# Fitting a nanobody to a Bacillales UPF0102 protein

The surface this binder covers combines one face of a helix, neighboring strand residues, the loop that follows the helix, and the end of the chain. It belongs to the UPF0102 protein SAMN02799630_01526 from Bacillales, and the binder is a 115-residue nanobody. All structures and binding outcomes here are computed, and none is measured.

Target sequence: MNGRLAGRKQRGALGEAEAADYLRRQGLSIVHRNWRCRTGEIDLVAEEGGVLVFVEVRTRNLNEAFGTPQESVHARKQRKILETAQVYIHMNGRHASQIRFDVISIRIAPDGKLAQLDHIRNALG

Starting nanobody: QLQLVESGGGLVQAGGSMRLSCAASRNSDILSMGWHRQAPGKQRELVAKIFLELSYSADSVKGRFTISRDNTKNTVYLQMNSLKVEDTAVYYCAAQEIFGVPQYWGQGTQVTVSS

This is the structural model for those sequences.
Amino acid sequence: MNGRLAGRKQRGALGEAEAADYLRRQGLSIVHRNWRCRTGEIDLVAEEGGVLVFVEVRTRNLNEAFGTPQESVHARKQRKILETAQVYIHMNGRHASQIRFDVISIRIAPDGKLAQLDHIRNALG
Amino acid sequence: QLQLVESGGGLVQAGGSMRLSCAASRNSDILSMGWHRQAPGKQRELVAKIFLELSYSADSVKGRFTISRDNTKNTVYLQMNSLKVEDTAVYYCAAQEIFGVPQYWGQGTQVTVSS
């Protein structure tokens, strides 16, 4: 099967919902979802033991490769999320918080069910 | 490992000024650098911080303390003006790297403000 069973936007929304549910099961509080400003969007903002966690959710069809690292593309996306996190921290008065960046990678099966979830803590460094 | 070297502390009279500096070891992708302080019997508190390109100062020191950064040296400075006795504390430099390494701390430098 290929990824045509669900559109890219629908898969993204399913992935974010699964990621949020996963994080709650791990004991994190979800503070914001799809937080936006002029510089970009943060998929999930969570809190774990006083640490403010910015989460990027990557959603792929089951048959899509998580390819070899493409650091240049990854680095550009990292820069965008960092700039947006800076705005978040300022607008929400979170300057005192220690921060962390996580990635959640999700594969969706053709039937729309979660096939795989990988949580990479401190993924941006 | 990232190392932080602090300098500039000491004794100063109330109303005086002092500048702290903190140099990070080279070749790090520094996300933020800043200063925390801990007075006797109190919790360590953020004083001022530079996150990427924006600076922040705590309300208790706003208008008196200014943080700045020399990007060519990976060095952050805390200019402390109009010092008060309640500013007496150990000041710790802190830095966090972009790639998820825990926050690094300097050894701390004592600032003592005498009346």
């Amino acid at each position: 099967m290929n990824g045509r069973l669900a559109g890219r936007k629908q898969r993204g929304a399913l992935g974010e919902a699964e990621a949020a549910d996963y994080l709650r099961r791990q004991g994190l509080s979800i503070v914001h979802r799809n937080w936006r400003c002029r510089t970009g969007e943060i998929d999930l903002v969570a809190e774990e033991g006083g640490v403010l966690v910015f989460v990027e959710v990557r959603t792929r069809n089951l048959n899509e490769a998580f390819g070899t690292p493409q650091e240049s593309v990854h680095a550009r996306k990292q820069r965008k999320i960092l700039e947006t996190a800076q705005v978040y921290i300022h607008m929400n008065g979170r300057h005192a918080s220690q921060i962390r960046f996580d990635v959640i990678s999700i594969r969706i099966a053709p039937d729309g069910k979660l096939a795989q979830l990988d949580h990479i803590r401190n993924a941006l460094g | 490992q990232l190392q932080l070297v602090e300098s500039g502390g000491g004794l100063v009279q109330a109303g005086g000024s002092m500048r702290l500096s903190c140099a990070a070891s080279r070749n790090s992708d520094i996300l933020s650098m800043g200063w925390h302080r801990q007075a006797p019997g109190k919790q360590r508190e953020l004083v001022a911080k530079i996150f990427l390109e924006l600076s922040y100062s705590a309300d208790s020191v706003k208008g008196r303390f200014t943080i700045s950064r020399d990007n060519t040296k990976n060095t952050v400075y805390l200019q402390m003006n109009s010092l008060k006795v309640e500013d007496t504390a150990v000041y710790y430099c802190a830095a966090q790297e972009i790639f998820g390494v825990p926050q690094y701390w300097g050894q701390g430098t004592q600032v003592t403000v005498s009346s």

Numbering runs sequentially along each chain, with no antibody scheme. Each mutant is compared with the parent sequence, the best design so far, and its mutations carry forward only if it becomes the new parent.

## L52V

Binder L52 lies in CDR2, the second of the nanobody's three binding loops. Its contacts are unknown because the starting design cannot be placed reliably on the target. L52V is predicted to enhance affinity and becomes the parent sequence. V52 rests against target L82 and Q86, so a compact hydrophobic side chain may suit this part of the helix.

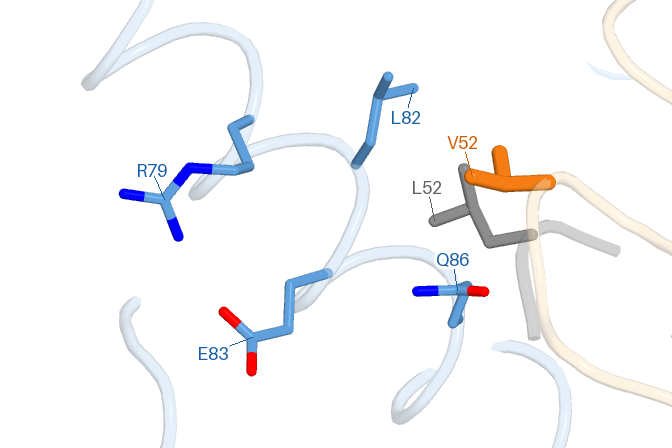
L52V near target R79, L82, E83 and Q86, with the old side chain gray, the new one orange and target residues blue. Each close-up shows one of several predicted models, with close polar atoms joined by dashes; the text goes by what most predictions agree on, which may be fewer bonds.

## P102D

Binder P102, in CDR3, only grazes target Q98. In this model, P102D appears to leave the binder no better or worse at binding, and the parent stays. D102 is just as peripheral, although the backbone of binder V101 gains a hydrogen bond to target Q98. The side chain at 102 probably contributes little.

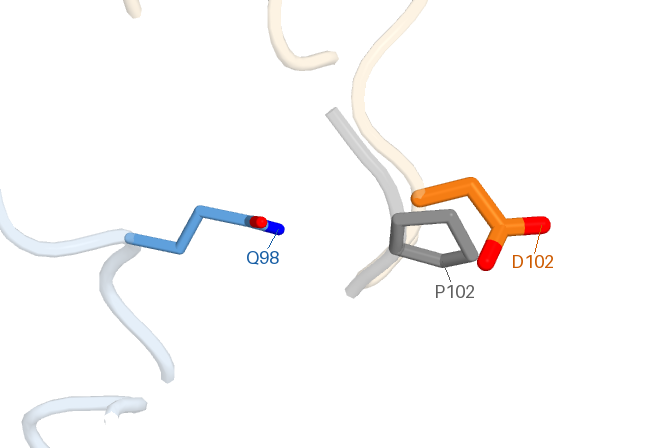
P102D beside target Q98.

## V101P

Binder V101, in CDR3, sits against the target's strand residues V51 and R100. The predicted binding verdict for V101P is much worsened. The mutant has no dependable placement, so contacts cannot explain the loss. Proline restricts the backbone and removes its amide hydrogen, which the loop may tolerate poorly in this particular parent.

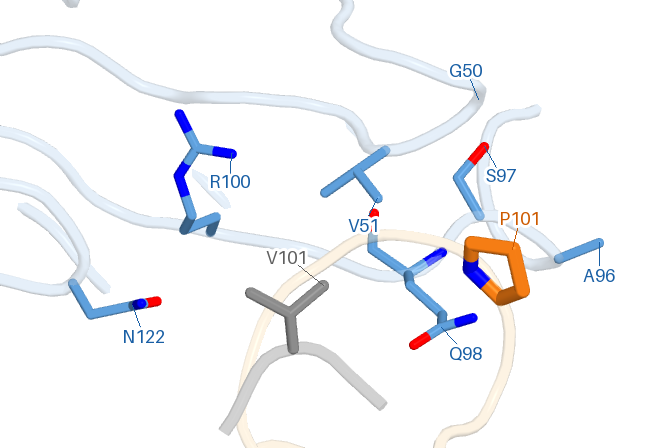
V101P laid onto the parent's pose, near target V51, Q98 and R100.

## I98N

Binder I98, in CDR3, contacts L124 near the end of the target chain. I98N is predicted to reduce affinity sharply, and the binding geometry becomes uncertain. Asparagine is similar in size but polar, so the likely cost is a lost hydrophobic contact.

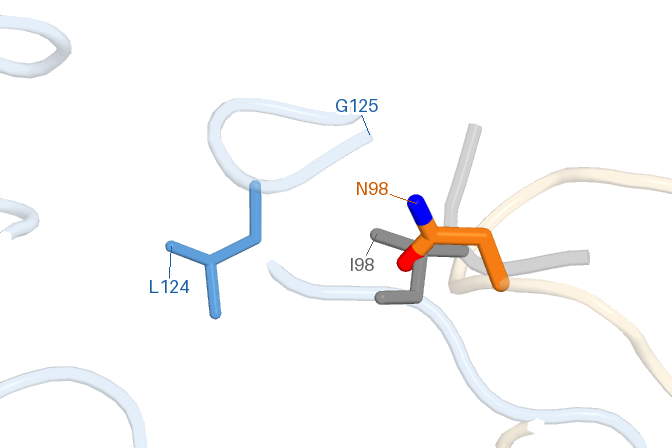
I98N near target L124 and G125.

## D29N/V52R

Binder D29, in CDR1, has no consistent target contact, while V52 touches target L82 and Q86. In this model, D29N/V52R appears to leave the binder worse at binding. No reliable complex emerges. A long, charged arginine in valine's place is the likelier cause, but the two mutations are not tested separately.

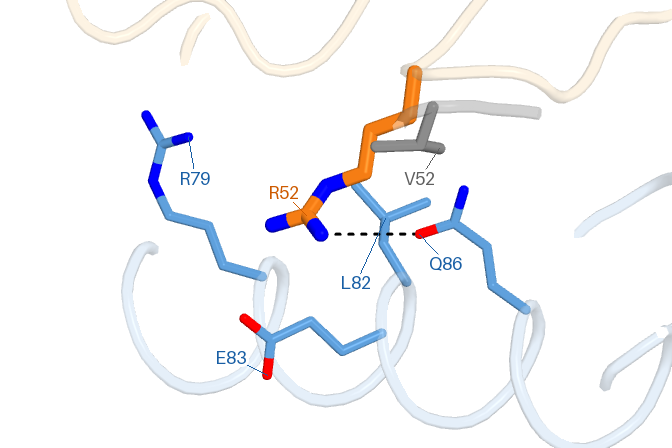
V52R near target R79, L82, E83 and Q86.

## Q96M

Binder Q96, in CDR3, lies against target Q98 and hydrogen-bonds to the backbone of target I99. The computed binding verdict for Q96M is greatly worsened, with no trustworthy pose. Methionine has similar reach but lacks glutamine's amide, which suggests that the hydrogen bond matters more than filling the space.

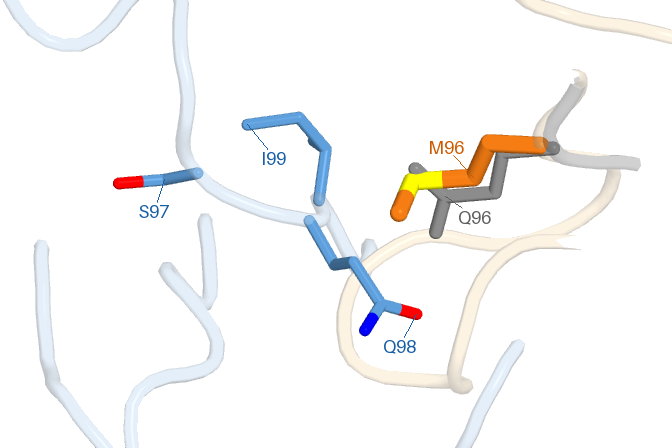
Q96M laid onto the parent's pose, near target S97, Q98 and I99.

## Y56Q/P102S

Binder Y56, in CDR2, leans on target H95, and binder P102 brushes target Q98. Y56Q/P102S is predicted to reduce affinity greatly, and the nanobody can no longer be placed with confidence. Since position 102 tolerates aspartate, suspicion falls on the loss of the tyrosine ring, though serine may contribute.

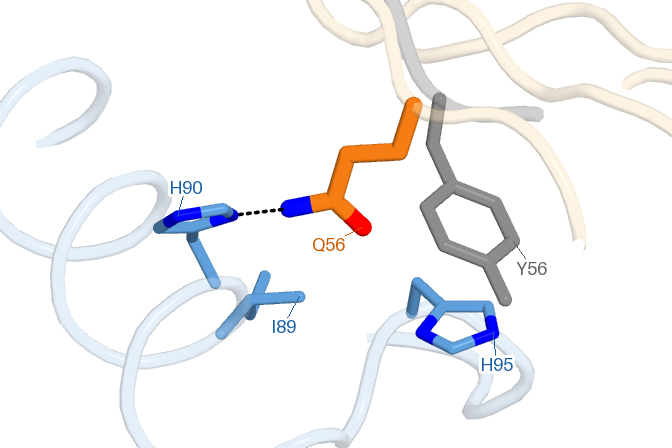
Y56Q near target I89, H90 and H95.

## Y56N

Here binder Y56, the partner of target H95, changes alone. In this model, Y56N appears to leave the binder worse at binding. Its new contacts are uncertain. A short amide probably cannot replace the broad surface that an aromatic ring offers a histidine.

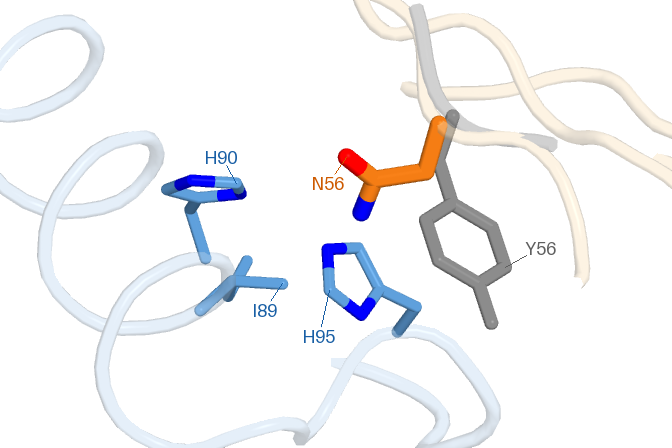
Y56N laid onto the parent's pose, near target I89, H90 and H95.

## F51L/Q96Y

Binder F51, in CDR2, nestles among target A85, Q86, I89 and I99, bridging helix and strand. Binder Q96 touches target Q98 and bonds to the I99 backbone. The predicted binding verdict for F51L/Q96Y is much worsened, and no clear pose remains. Leucine may underfill the hydrophobic patch, and tyrosine is unlikely to reproduce glutamine's bond. Either could account for the loss.

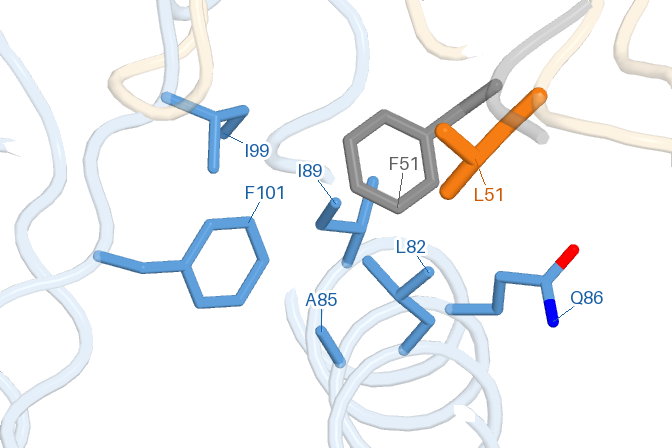
F51L laid onto the parent's pose, near target A85, Q86, I89 and I99.

## L54N/Y56R

Binder L54, in CDR2, contacts target Q86 and H90, and its backbone hydrogen-bonds to Q86. Binder Y56 meets target H95. L54N/Y56R is predicted to reduce affinity severely, leaving the complex poorly defined. Both mutations put strongly polar groups where largely nonpolar surfaces meet the target, a plausible cause that cannot be divided between them.

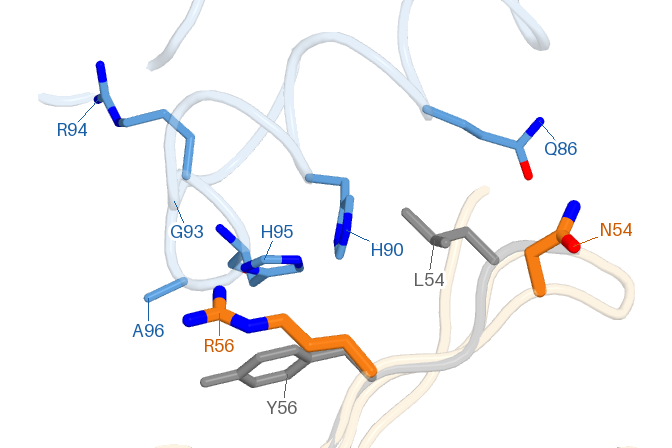
L54N/Y56R laid onto the parent's pose, near target Q86, H90 and H95.

## L54N/V101I

Binder L54 touches target Q86 and H90, while binder V101 touches target V51 and R100. In this model, L54N/V101I appears to leave the binder worse at binding.

N54 contacts and hydrogen-bonds to target Q86 but loses H90, and I101 shifts to target N122. Three other contacts disappear: binder F51 with target A85, binder V52 with target Q86, and the backbone bond from binder E53 to target Q86. CDR2 seems to loosen along the helix, though either mutation could be responsible.

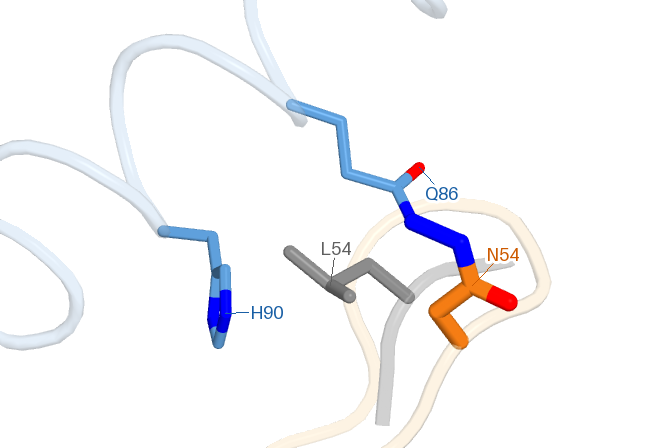
L54N near target Q86 and H90.

## P102G

Binder P102 makes only glancing contact with target Q98. The computed binding verdict for P102G is steady, so the parent is retained. G102 also skims target Q98, and binder F99 gains contact with target L124. With both glycine and aspartate tolerated, proline's rigidity seems unnecessary here.

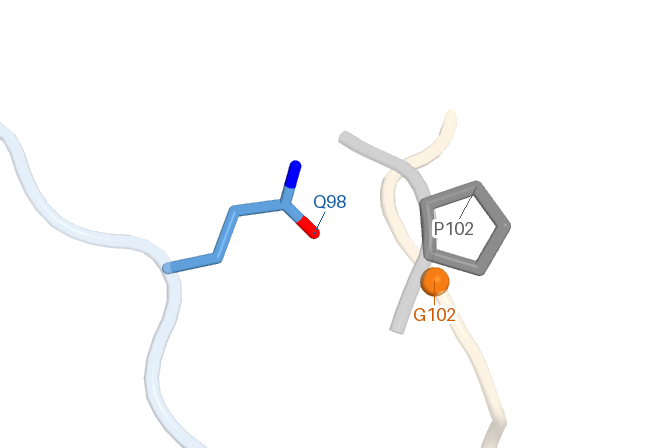
P102G beside target Q98.

## Q103L

Binder Q103, in CDR3, rests on target Q98 and hydrogen-bonds to it through its own backbone. Q103L is predicted to enhance affinity, and this mutant becomes the parent sequence. Yet L103 loses the bond and scarcely reaches target Q98, so the contacts do not explain the gain.

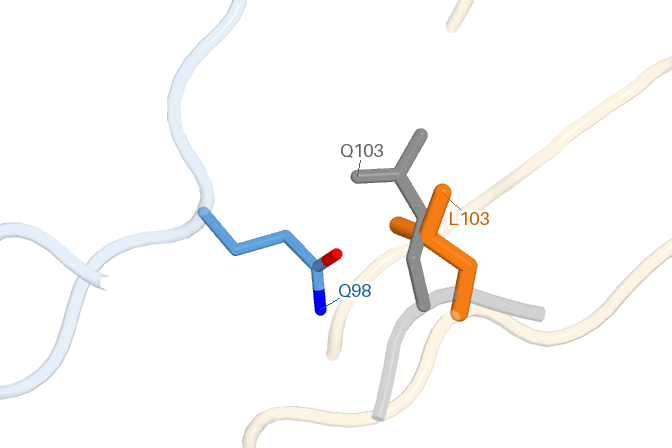
Q103L beside target Q98.

## I98L/F99S

In CDR3, binder I98 contacts target L124 and binder F99 contacts target G125. In this model, I98L/F99S appears to leave the binder better at binding, and both mutations carry forward. L98 reaches target Q78, L124 and G125, while S99 only brushes target N122 and G125. Leucine's shape may fit better, or removing the neighboring ring may give it room. Neither mutation can take the credit alone.

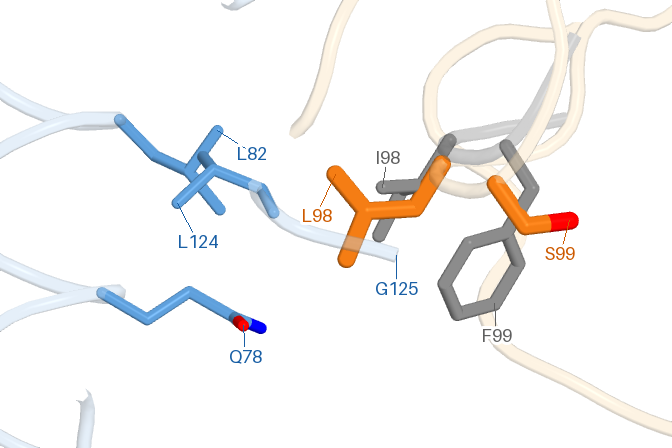
I98L/F99S near target Q78, L82, L124 and G125.

## Q96G

In the current parent, binder Q96 still hydrogen-bonds to the backbone of target I99. The predicted binding verdict for Q96G is greatly worsened, without a credible pose. Glycine may loosen the loop, but what it shares with methionine is the lack of a side-chain amide, again pointing to that bond.

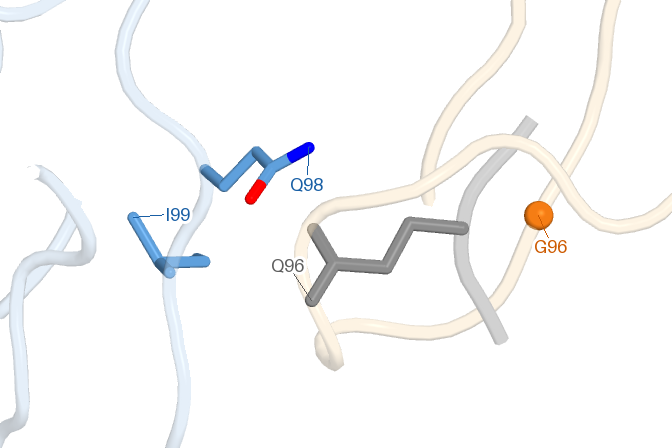
Q96G near target Q98 and I99.

## Y56V/L98Y

Binder Y56 lies on target H95, and binder L98 lies among target Q78, L124 and G125. Y56V/L98Y is predicted to reduce affinity sharply, and the binder's position becomes uncertain. Valine removes the ring at 56, while tyrosine may crowd the site at 98. Their separate costs are unknown.

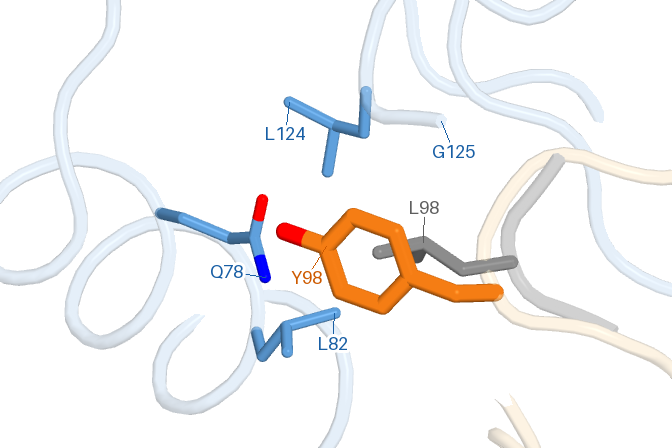
L98Y laid onto the parent's pose, near target Q78, L82, L124 and G125.

## L54F

Binder L54 now touches target Q86, I89, H90 and H95, and its backbone bonds to Q86. In this model, L54F appears to leave the binder worse at binding. F54 keeps the bond and the contacts with target Q86 and H90, but trades I89 and H95 for V87. Binder L98 also gains target F101. The larger ring may fit the helix less comfortably, so hydrophobicity alone seems insufficient.

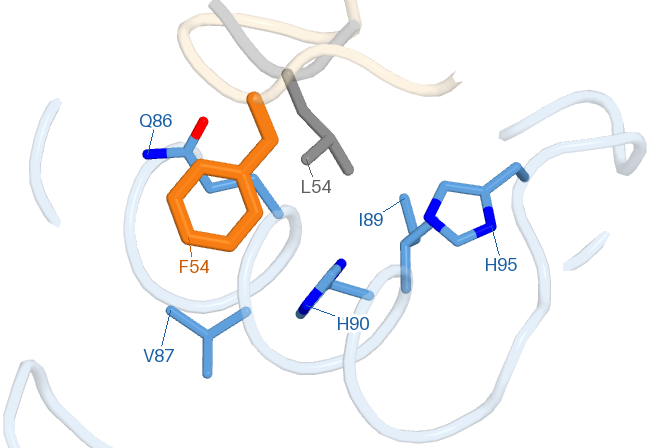
L54F near target Q86, V87, I89, H90 and H95.

## E53T

Binder E53, in CDR2, hydrogen-bonds through its backbone to target Q86. The computed binding verdict for E53T is steady, and the parent is unchanged. T53 keeps that bond and adds one from its side chain to the same residue. Binder framework residue L46 gains target H95, while binder L54 loses target I89 and H95. The gains and losses may cancel.

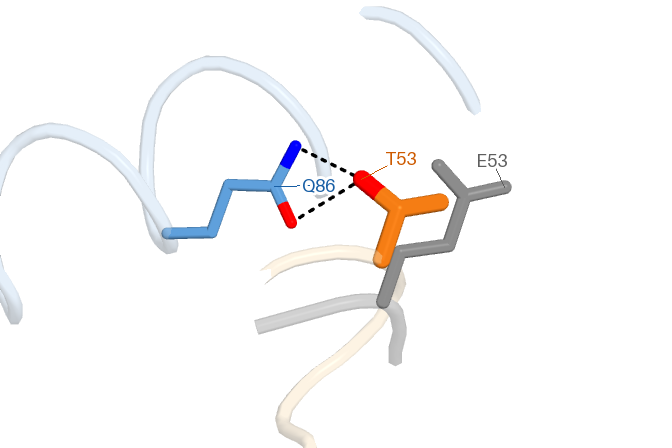
E53T beside target Q86.

## E53T/V101P

Binder E53 makes its backbone bond to target Q86, and binder V101 contacts target V51 and R100. E53T/V101P is predicted to enhance affinity, and both mutations are kept. T53 again adds a side-chain bond to target Q86, and P101 retains valine's partners. Target Q98 gains contact with binder Q96 and a hydrogen bond with the backbone of binder L103.

Because E53T alone is neutral, the gain appears to need proline, which may hold CDR3 in a useful shape. Yet V101P is strongly unfavorable in the earlier parent. The difference could come from T53, from the intervening CDR3 mutations, or from both.

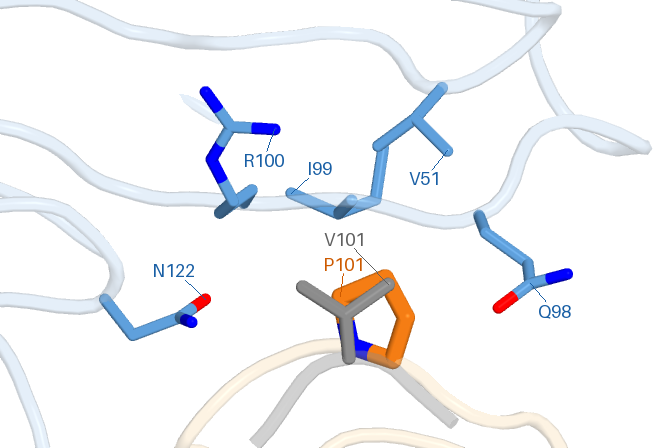
V101P near target V51, Q98, I99, R100 and N122.

## The final design

The best design overall is L52V/E53T/I98L/F99S/V101P/Q103L. It is predicted to bind far better than the starting nanobody, and its interface is modelled with confidence.

Final sequence: QLQLVESGGGLVQAGGSMRLSCAASRNSDILSMGWHRQAPGKQRELVAKIFVTLSYSADSVKGRFTISRDNTKNTVYLQMNSLKVEDTAVYYCAAQELSGPPLYWGQGTQVTVSS

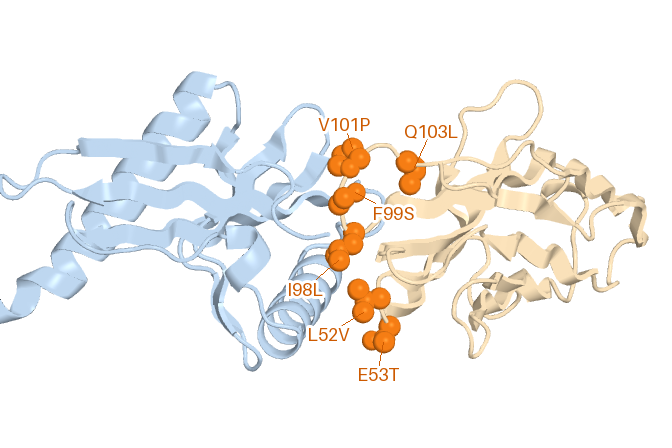
The whole final complex, with the target pale blue, the binder pale orange and side chains that differ from the start as orange spheres.

## What this target wants from a binder

Along the target helix, the predictions favor hydrophobic side chains of modest size: valine at binder position 52 against target L82 and Q86, and leucine at 54 against target Q86, I89 and H90. Binder F51 bridges helix and strand, though it is never mutated alone. Binder T53 and the L54 backbone hydrogen-bond to target Q86.

At the following loop and strand, the predictions favor tyrosine at binder position 56 against target H95, and glutamine at 96 to bond with the backbone of target I99. Binder K49 bonds to the backbone of target H95 and S97, binder L46 touches target A96, and binder L31 touches target I99 and F101, but these three positions are untested.

Elsewhere in CDR3, the favored design has an aliphatic residue at 98 against target L124, paired with serine at 99, and leucine at 103. Proline at 101 suits target V51 and R100 in the final background, while position 102 tolerates both single mutations tried.

The predictions argue against removing the amide at binder position 96 or the ring at 56, and against asparagine at 98 or phenylalanine at 54. Arginine at 52, asparagine at 54 and tyrosine at 98 also look unfavorable, although that evidence comes only from double mutants.